User: A lone tyrosine stands out among the aliphatic and charged side chains of a helical site on my target, the NIF system FeS cluster assembly NifU C-terminal domain-containing protein.

Target sequence: MQDKVKDVLDKVRPYLVRDGGNVELVGIEGGTVKVKLVGACAGCPHSQMTLKNGIEKILKQEIPEVTEVVAV

Starting minibinder, 84 residues: SDLFDAIERILRRRGARISPEVFFDLHGLGVRRLQRRGYSDEEIEEFLEEAIAELVRARRAGREVDVERLVRRAARRFIRRHRQ

Backbone model:
Amino acid sequence: MQDKVKDVLDKVRPYLVRDGGNVELVGIEGGTVKVKLVGACAGCPHSQMTLKNGIEKILKQEIPEVTEVVAV
Amino acid sequence: SDLFDAIERILRRRGARISPEVFFDLHGLGVRRLQRRGYSDEEIEEFLEEAIAELVRARRAGREVDVERLVRRAARRFIRRHRQ
Repeated sequence: MQDKVKDVLDKVRPYLVRDGGNVELVGIEGGTVKVKLVGACAGCPHSQMTLKNGIEKILKQEIPEVTEVVAV
Repeated sequence: SDLFDAIERILRRRGARISPEVFFDLHGLGVRRLQRRGYSDEEIEEFLEEAIAELVRARRAGREVDVERLVRRAARRFIRRHRQ
């Protein structure tokens, strides 16, 4: 599962980098994927929640075992 | 509000798959642009309905779609129509 999650995050990363941000995989526990949003997207709670939700929907579509994504 | 939920809901209703380019271009180039201009969530959802319908229609017609250009054009058109 970790390799699949990394592949999906790599596809998302260019769009975050365009806006001055990035995403890091922190860990995976069961169906929970923990990510850290860094850079420009890290400083606004609303933007963090919105970006986390977008990443979550993509991960769930590509990796059925993913049940949630949390931002740390 | 949860605008990625709205993007997903509208895409799924129209039979479109979720992809990074569609999701983040609609959000970054459409939703965020309209939010900075002070549009309400309801107005932005109207924009999303129009932009996604255009995207789906073009893809079903077999056209190669430059999503960034489509979203920017749809946002510009929406702003022009909703300026008083």

How do they meet?

Advisor: Every structure and every effect on binding here comes from a computational prediction, not a measurement. That tyrosine, target Tyr15, meets Pro20, Glu21 and Phe24 on the binder's second helix, which also covers target Val12, Leu51 and Ile58. The binder's first helix lays Phe4 across target Thr50, Gly54 and Lys57, while its Asp5 and Glu8 pair with that lysine.

User: Binder Asp25, in the second helix, forms a salt bridge with target Arg18. Would Asp25Thr bind more weakly or more strongly than the start?

Advisor: More strongly, the prediction says, so it becomes the current lead. Threonine only grazes target Tyr15 and Arg18, but binder Phe24 gains a backbone hydrogen bond to Arg18. Losing the salt bridge may free the arginine to make that bond.

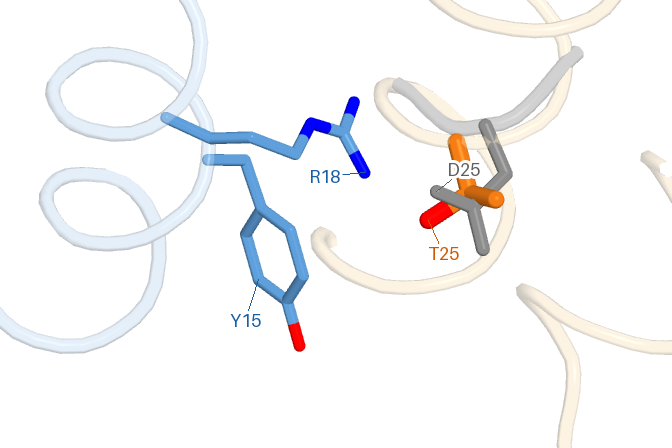
Asp25Thr beside target Tyr15 and Arg18, with the old side chain gray, the new one orange and target residues blue. Only one of the repeated predictions is pictured each time, with dashes for its possible hydrogen bonds; only those that persist from model to model count as bonds in the text.

User: In the binder's first helix, Phe4 rests on target Thr50, Gly54 and Lys57, and Arg12 brushes target Gln61. What does Phe4Glu/Arg12Met do to complex formation?

Advisor: It is predicted to be disfavoured, so the lead stands. Glu4 hydrogen-bonds to target Thr50 but leaves Gly54 and Lys57, and Met12 makes no lasting contact. A carboxylate probably replaces the ring's broad surface poorly, though neither swap is isolated.

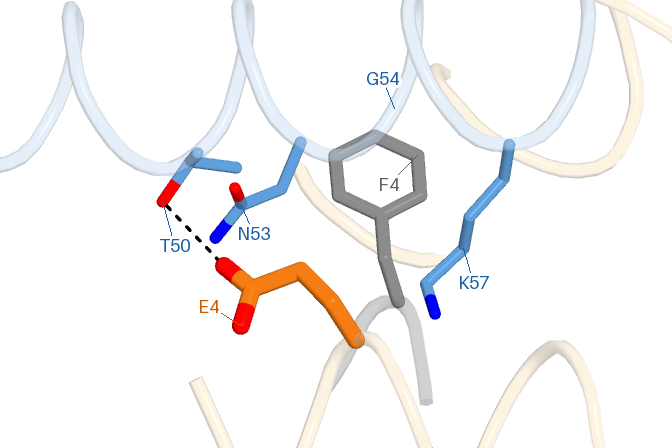
Phe4Glu with target Thr50, Asn53, Gly54 and Lys57.

User: Binder Asp2, in the first helix, hydrogen-bonds to target Asn53, and Glu21 lies against target Tyr15. Is Asp2Ser/Glu21Asp a stronger or weaker candidate?

Advisor: Neither; it is modelled as equivalent and is not kept. Ser2 lets go of the target, while Asp21 still reaches the tyrosine. This suggests that the hydrogen bond is dispensable and a shorter acid is tolerated.

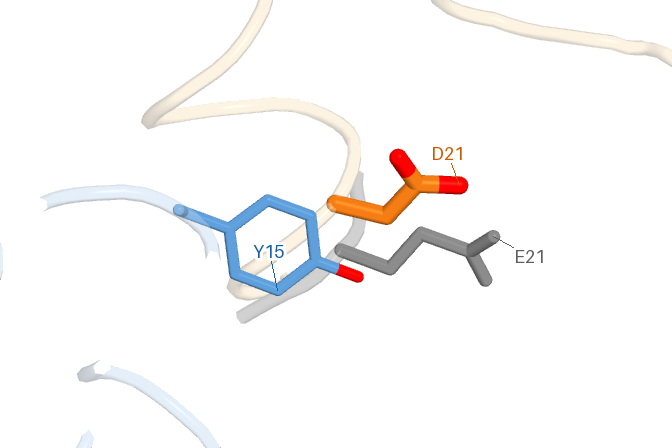
Glu21Asp beside target Tyr15.

User: Does Glu21Trp, at that same contact with target Tyr15, make a better or worse binder?

Advisor: A far worse one by prediction, and it is dropped. The mutant has no reliable placement on the target, so contacts cannot explain the result. The indole may be too bulky, or the lost charge may matter.

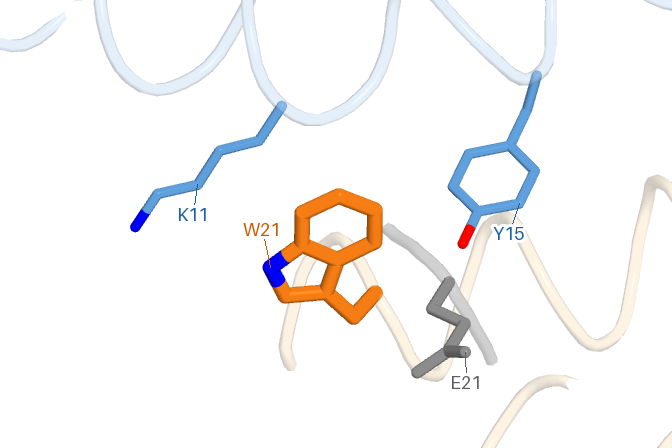
Glu21Trp with target Lys11 and Tyr15.

User: Binder Glu8 pairs with target Lys57, Pro20 nestles among target Lys11, Val12, Tyr15 and Ile58, and Glu68, in the binder's fourth helix, skims target Arg18. Does Glu8Lys/Pro20Arg/Glu68Asp make it stickier?

Advisor: No, it is expected to be much less sticky, and the lead stays. No trustworthy complex emerges. Plausibly Lys8 repels target Lys57 and Arg20 brings charge into a greasy patch, but the swaps cannot be separated.

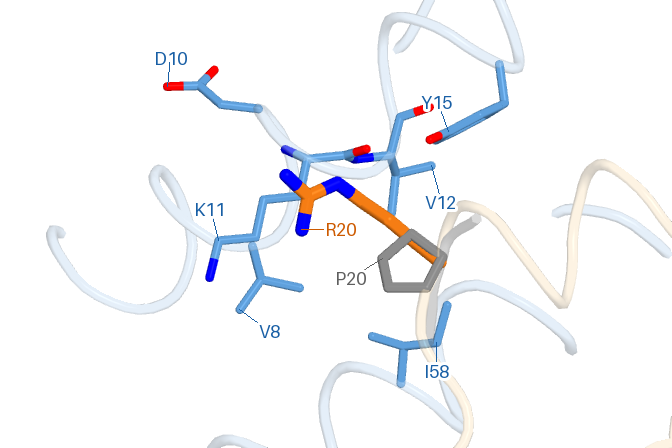
Pro20Arg, laid onto the earlier design's pose, with target Val8, Asp10, Lys11, Val12, Tyr15 and Ile58.

User: Glu8Asp/Pro20Ile/His27Tyr revisits two of those positions and adds binder His27, which touches target Thr50 from the second helix. Weaker or stronger than the current lead?

Advisor: Stronger, as computed, and all three swaps carry forward. Asp8 keeps the salt bridge, and Ile20 keeps proline's partners. Tyr27 hydrogen-bonds to target Ser47 and covers Thr50 and Leu51. Fuller nonpolar packing may outweigh the salt bridges lost by binder Asp5 and Arg17, though no single swap can claim the gain.

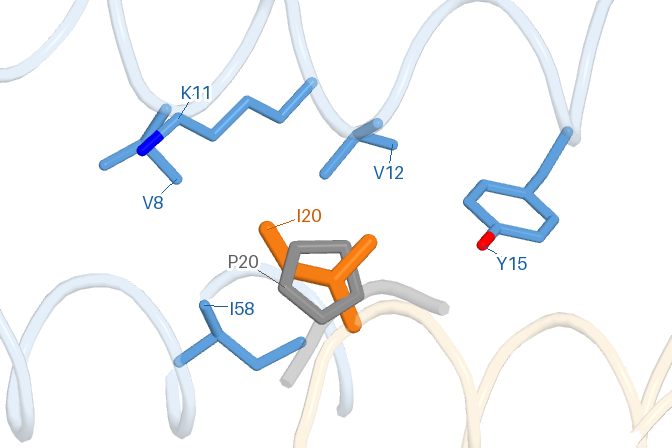
Pro20Ile among target Val8, Lys11, Val12, Tyr15 and Ile58.

User: Binder Leu3, in the first helix, hardly reaches target Thr50. Binder Ile18, in the loop that follows, touches target Ile58 and makes a backbone hydrogen bond to Gln61. How does Leu3Val/Ile18Met affect complex formation?

Advisor: It is predicted to be favoured, making this the current lead. Val3 settles against target Thr50, while Met18 has no persistent contact. Binder Phe24 recovers its backbone bond to target Arg18, and Asp2 loses its bond to target Asn53. The compact valine may seat the helix better, but either swap could be responsible.

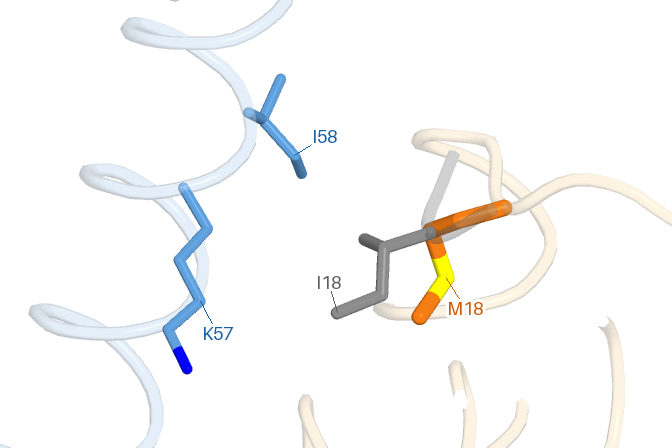
Ile18Met near target Lys57 and Ile58.

User: Val3Met/Val22Ile/Ala53Val changes that valine on target Thr50, plus residues in the binder's second and third helices that lack stable target contacts. A stronger or weaker candidate?

Advisor: Neither, it seems from the prediction, so the lead is unchanged. Met3 only brushes target Thr50, while binder Asp2 gains hydrogen bonds to target Thr50 and Asn53, perhaps offsetting the looser packing.

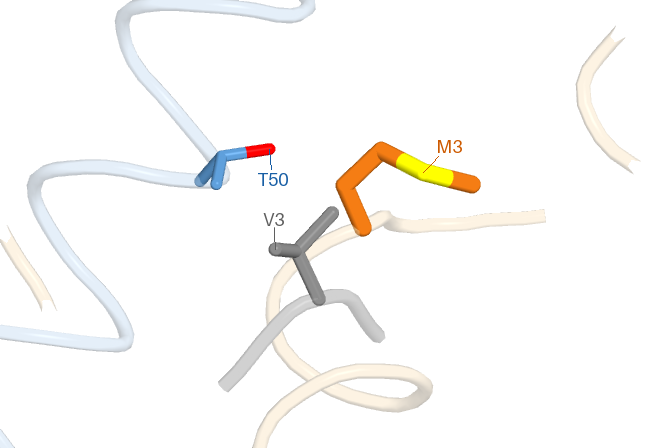
Val3Met beside target Thr50.

User: Does Ala53Val alone, away from the interface, give a better or worse binder?

Advisor: Predicted binding stays comparable, and the swap is not adopted. Valine makes no regular target contact either, which probably explains the indifference.

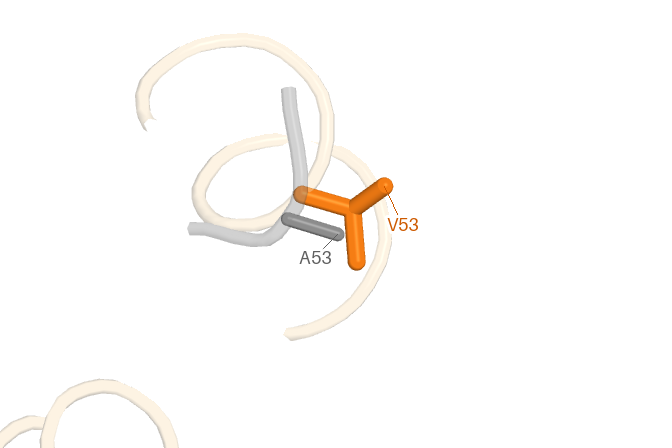
Ala53Val, with no target residue close enough to draw.

User: Binder Val3 sits on target Thr50, and Arg32, in the second helix, grazes target Asp19, Ala40 and Ser47. Is Val3Met/Arg32Gln stickier?

Advisor: No, far less sticky in the model, so it is discarded. The binder shifts, Met3 loses contact, and Gln32 hydrogen-bonds to target Gln61. Binder Phe24 and Tyr27 lose their hydrogen bonds to target Arg18 and Ser47. The rearrangement may be the cost, but it cannot be pinned on either swap.

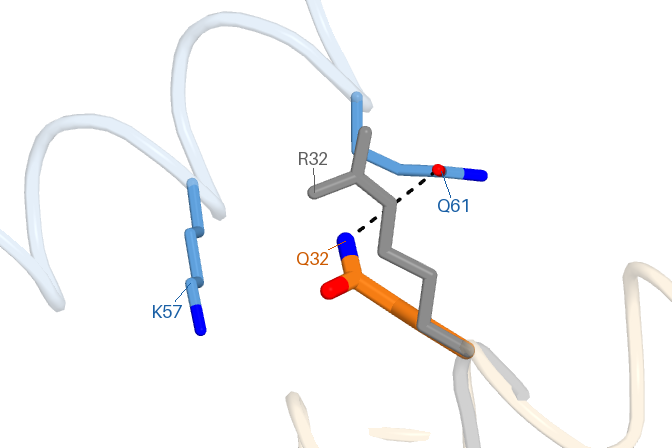
Arg32Gln with target Lys57 and Gln61, the old binder laid onto the new pose.

User: Along the binder's second helix, Glu21 touches target Tyr15, Tyr27 bonds to target Ser47 and covers Thr50 and Leu51, and Gly28 skims target Arg18 and Asp19. Would Glu21Gln/Tyr27Leu/Gly28Ser bind more weakly or more strongly?

Advisor: Much more weakly, by prediction, with no dependable binding geometry, and the lead holds. The mutant removes a charge, removes a ring and adds a side chain close to the target. Any of these could contribute.

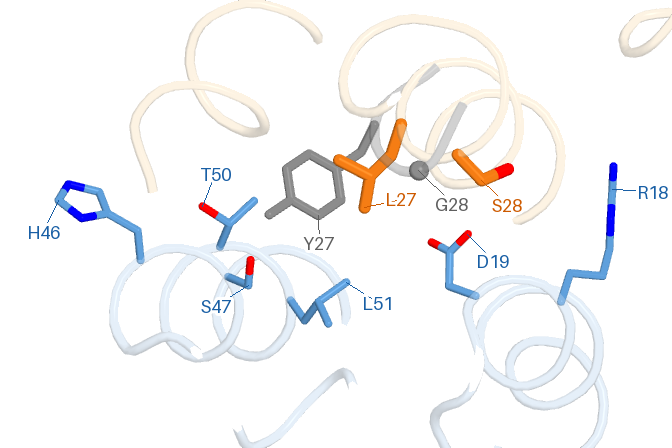
Tyr27Leu/Gly28Ser with target Arg18, Asp19, His46, Ser47, Thr50 and Leu51.

User: Binder Ser19, in the loop, has no settled target contact, and Arg32 still grazes target Asp19, Ala40 and Ser47. What is expected of Ser19Glu/Arg32Gln?

Advisor: Complex formation is predicted to be favoured, and this becomes the current lead. Gln32 hydrogen-bonds to target Ser47 in place of binder Tyr27. Glu19 lightly touches target Ile58, against which binder Met18 now packs. Since Arg32Gln also appears in a much poorer mutant, its effect seems to depend on the accompanying swap.

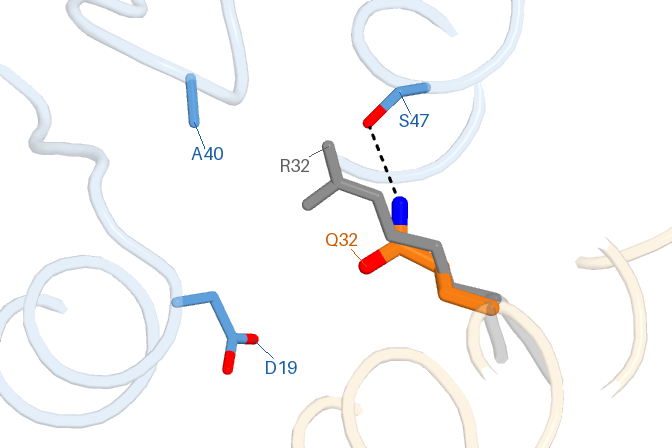
Arg32Gln with target Asp19, Ala40 and Ser47.

User: Glu21Phe puts a ring where the binder's glutamate meets target Tyr15. Is that a stronger or weaker candidate?

Advisor: Far weaker, as modelled, and it is not kept. No convincing complex forms. As with tryptophan, a neighbouring tyrosine does not guarantee useful stacking, and the position appears to prefer a smaller, acidic side chain.

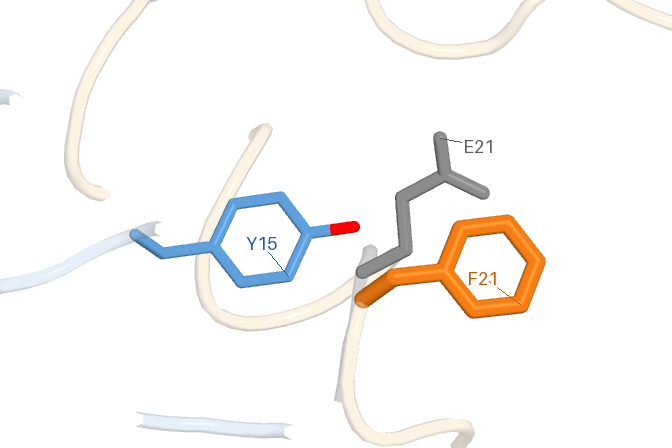
Glu21Phe beside target Tyr15.

User: Binder Val3 touches target Thr50, and Phe23, in the second helix, lies over target Thr50 and Gly54. Does Val3Arg/Phe23Tyr make a better or worse binder?

Advisor: A much worse one, the prediction says, leaving the lead in place. Arg3 scarcely reaches target Thr50, and Tyr23 moves to target Lys57 and Ile58. Glycine leaves a flat patch that suits a plain ring, so the added hydroxyl may not fit, although the arginine could equally be responsible.

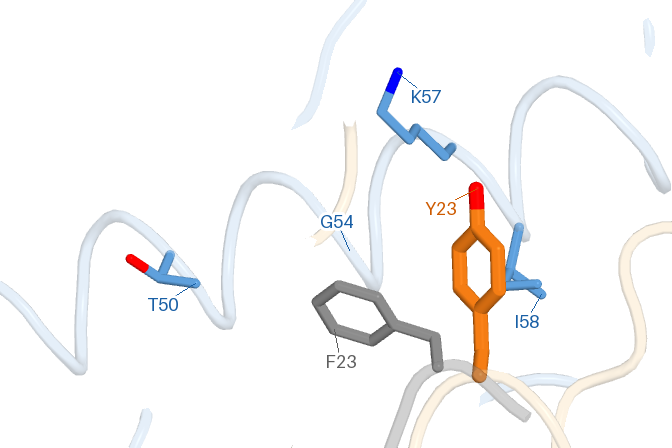
Phe23Tyr with target Thr50, Gly54, Lys57 and Ile58.

User: Binder Phe4 covers target Asn53, Gly54 and Lys57. Met18 touches target Lys57 and Ile58, with a backbone bond to Gln61, and Leu29, in the binder's second helix, leans on target Arg18. Is Phe4Arg/Met18Gln/Leu29Ile stickier?

Advisor: No, it is computed to be far less sticky and is set aside. Its placement is too uncertain for reading contacts. Trading nonpolar packing for polar groups is a plausible cause, consistent with the Phe4Glu mutant, but no swap is isolated.

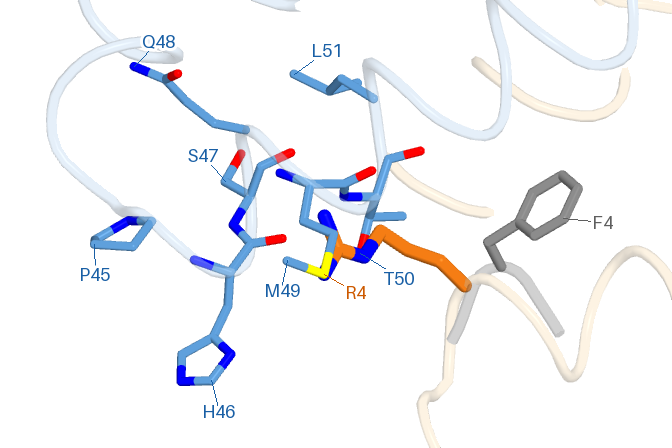
Phe4Arg, laid onto the earlier design's pose, with target Pro45, His46, Ser47, Gln48, Met49, Thr50 and Leu51.

User: With binder Glu21 on target Tyr15 and binder Leu29 on target Arg18, would Glu21Leu/Leu29Asp bind more weakly or more strongly than the current lead?

Advisor: Far more weakly, by prediction, so neither swap stays. There is no credible complex to show Asp29 pairing with the arginine. Losing the acid at binder position 21 fits the earlier pattern, though losing Leu29 may also hurt.

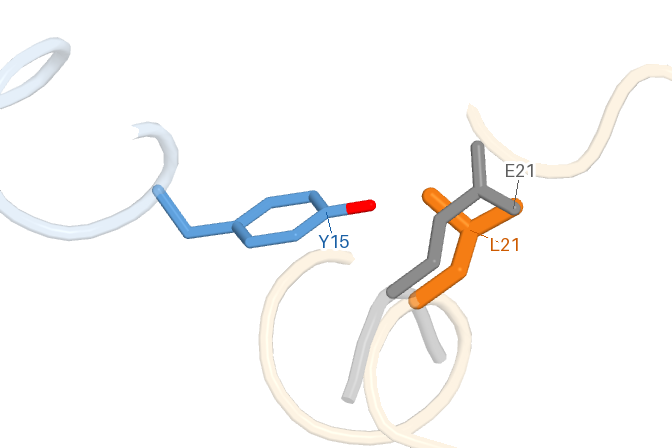
Glu21Leu beside target Tyr15.

User: Which design comes out best overall?

Advisor: The one carrying Leu3Val/Glu8Asp/Ile18Met/Ser19Glu/Pro20Ile/Asp25Thr/His27Tyr/Arg32Gln. It is predicted to bind far better than the start, with a confidently modelled interface.

Final sequence: SDVFDAIDRILRRRGARMEIEVFFTLYGLGVQRLQRRGYSDEEIEEFLEEAIAELVRARRAGREVDVERLVRRAARRFIRRHRQ

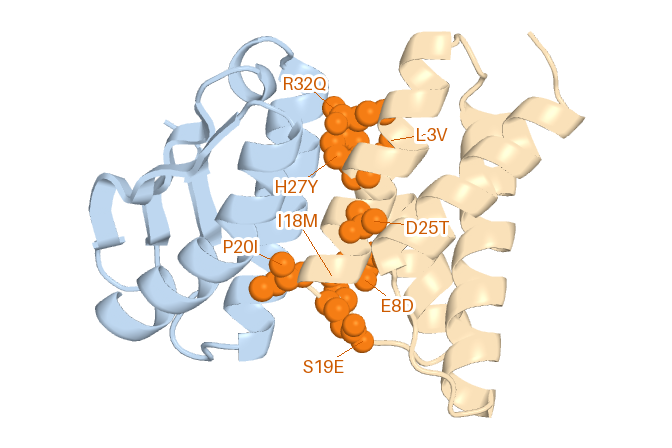
The final complex, with the target pale blue, the binder pale orange and side chains that differ from the start as orange spheres.

User: What does this target want from a binder?

Advisor: The predictions favour a nonpolar face on the binder's second helix: Ile20 and Phe24 around target Val12 and Tyr15, Phe23 over target Gly54, Tyr27 on target Thr50 and Leu51, and Leu29 against target Arg18. The binder's compact Val3, aromatic Phe4 and flexible Met18 extend that packing along the target helix from Thr50 to Ile58.

Around this core, they favour acids at binder position 21, beside target Tyr15, and position 8, paired with target Lys57. Threonine is preferred to aspartate at binder position 25, the only gain traced to a single swap. At the edges, binder Arg17 pairs with target Glu62, and Gln32 bonds to target Ser47.

They argue most clearly against aromatic rings at binder position 21, where every mutant lacking an acid fares far worse. Charges at binder positions 3, 4, 20 and 29, lysine at 8 and tyrosine at 23 also look unfavourable, though that evidence comes only from combined swaps.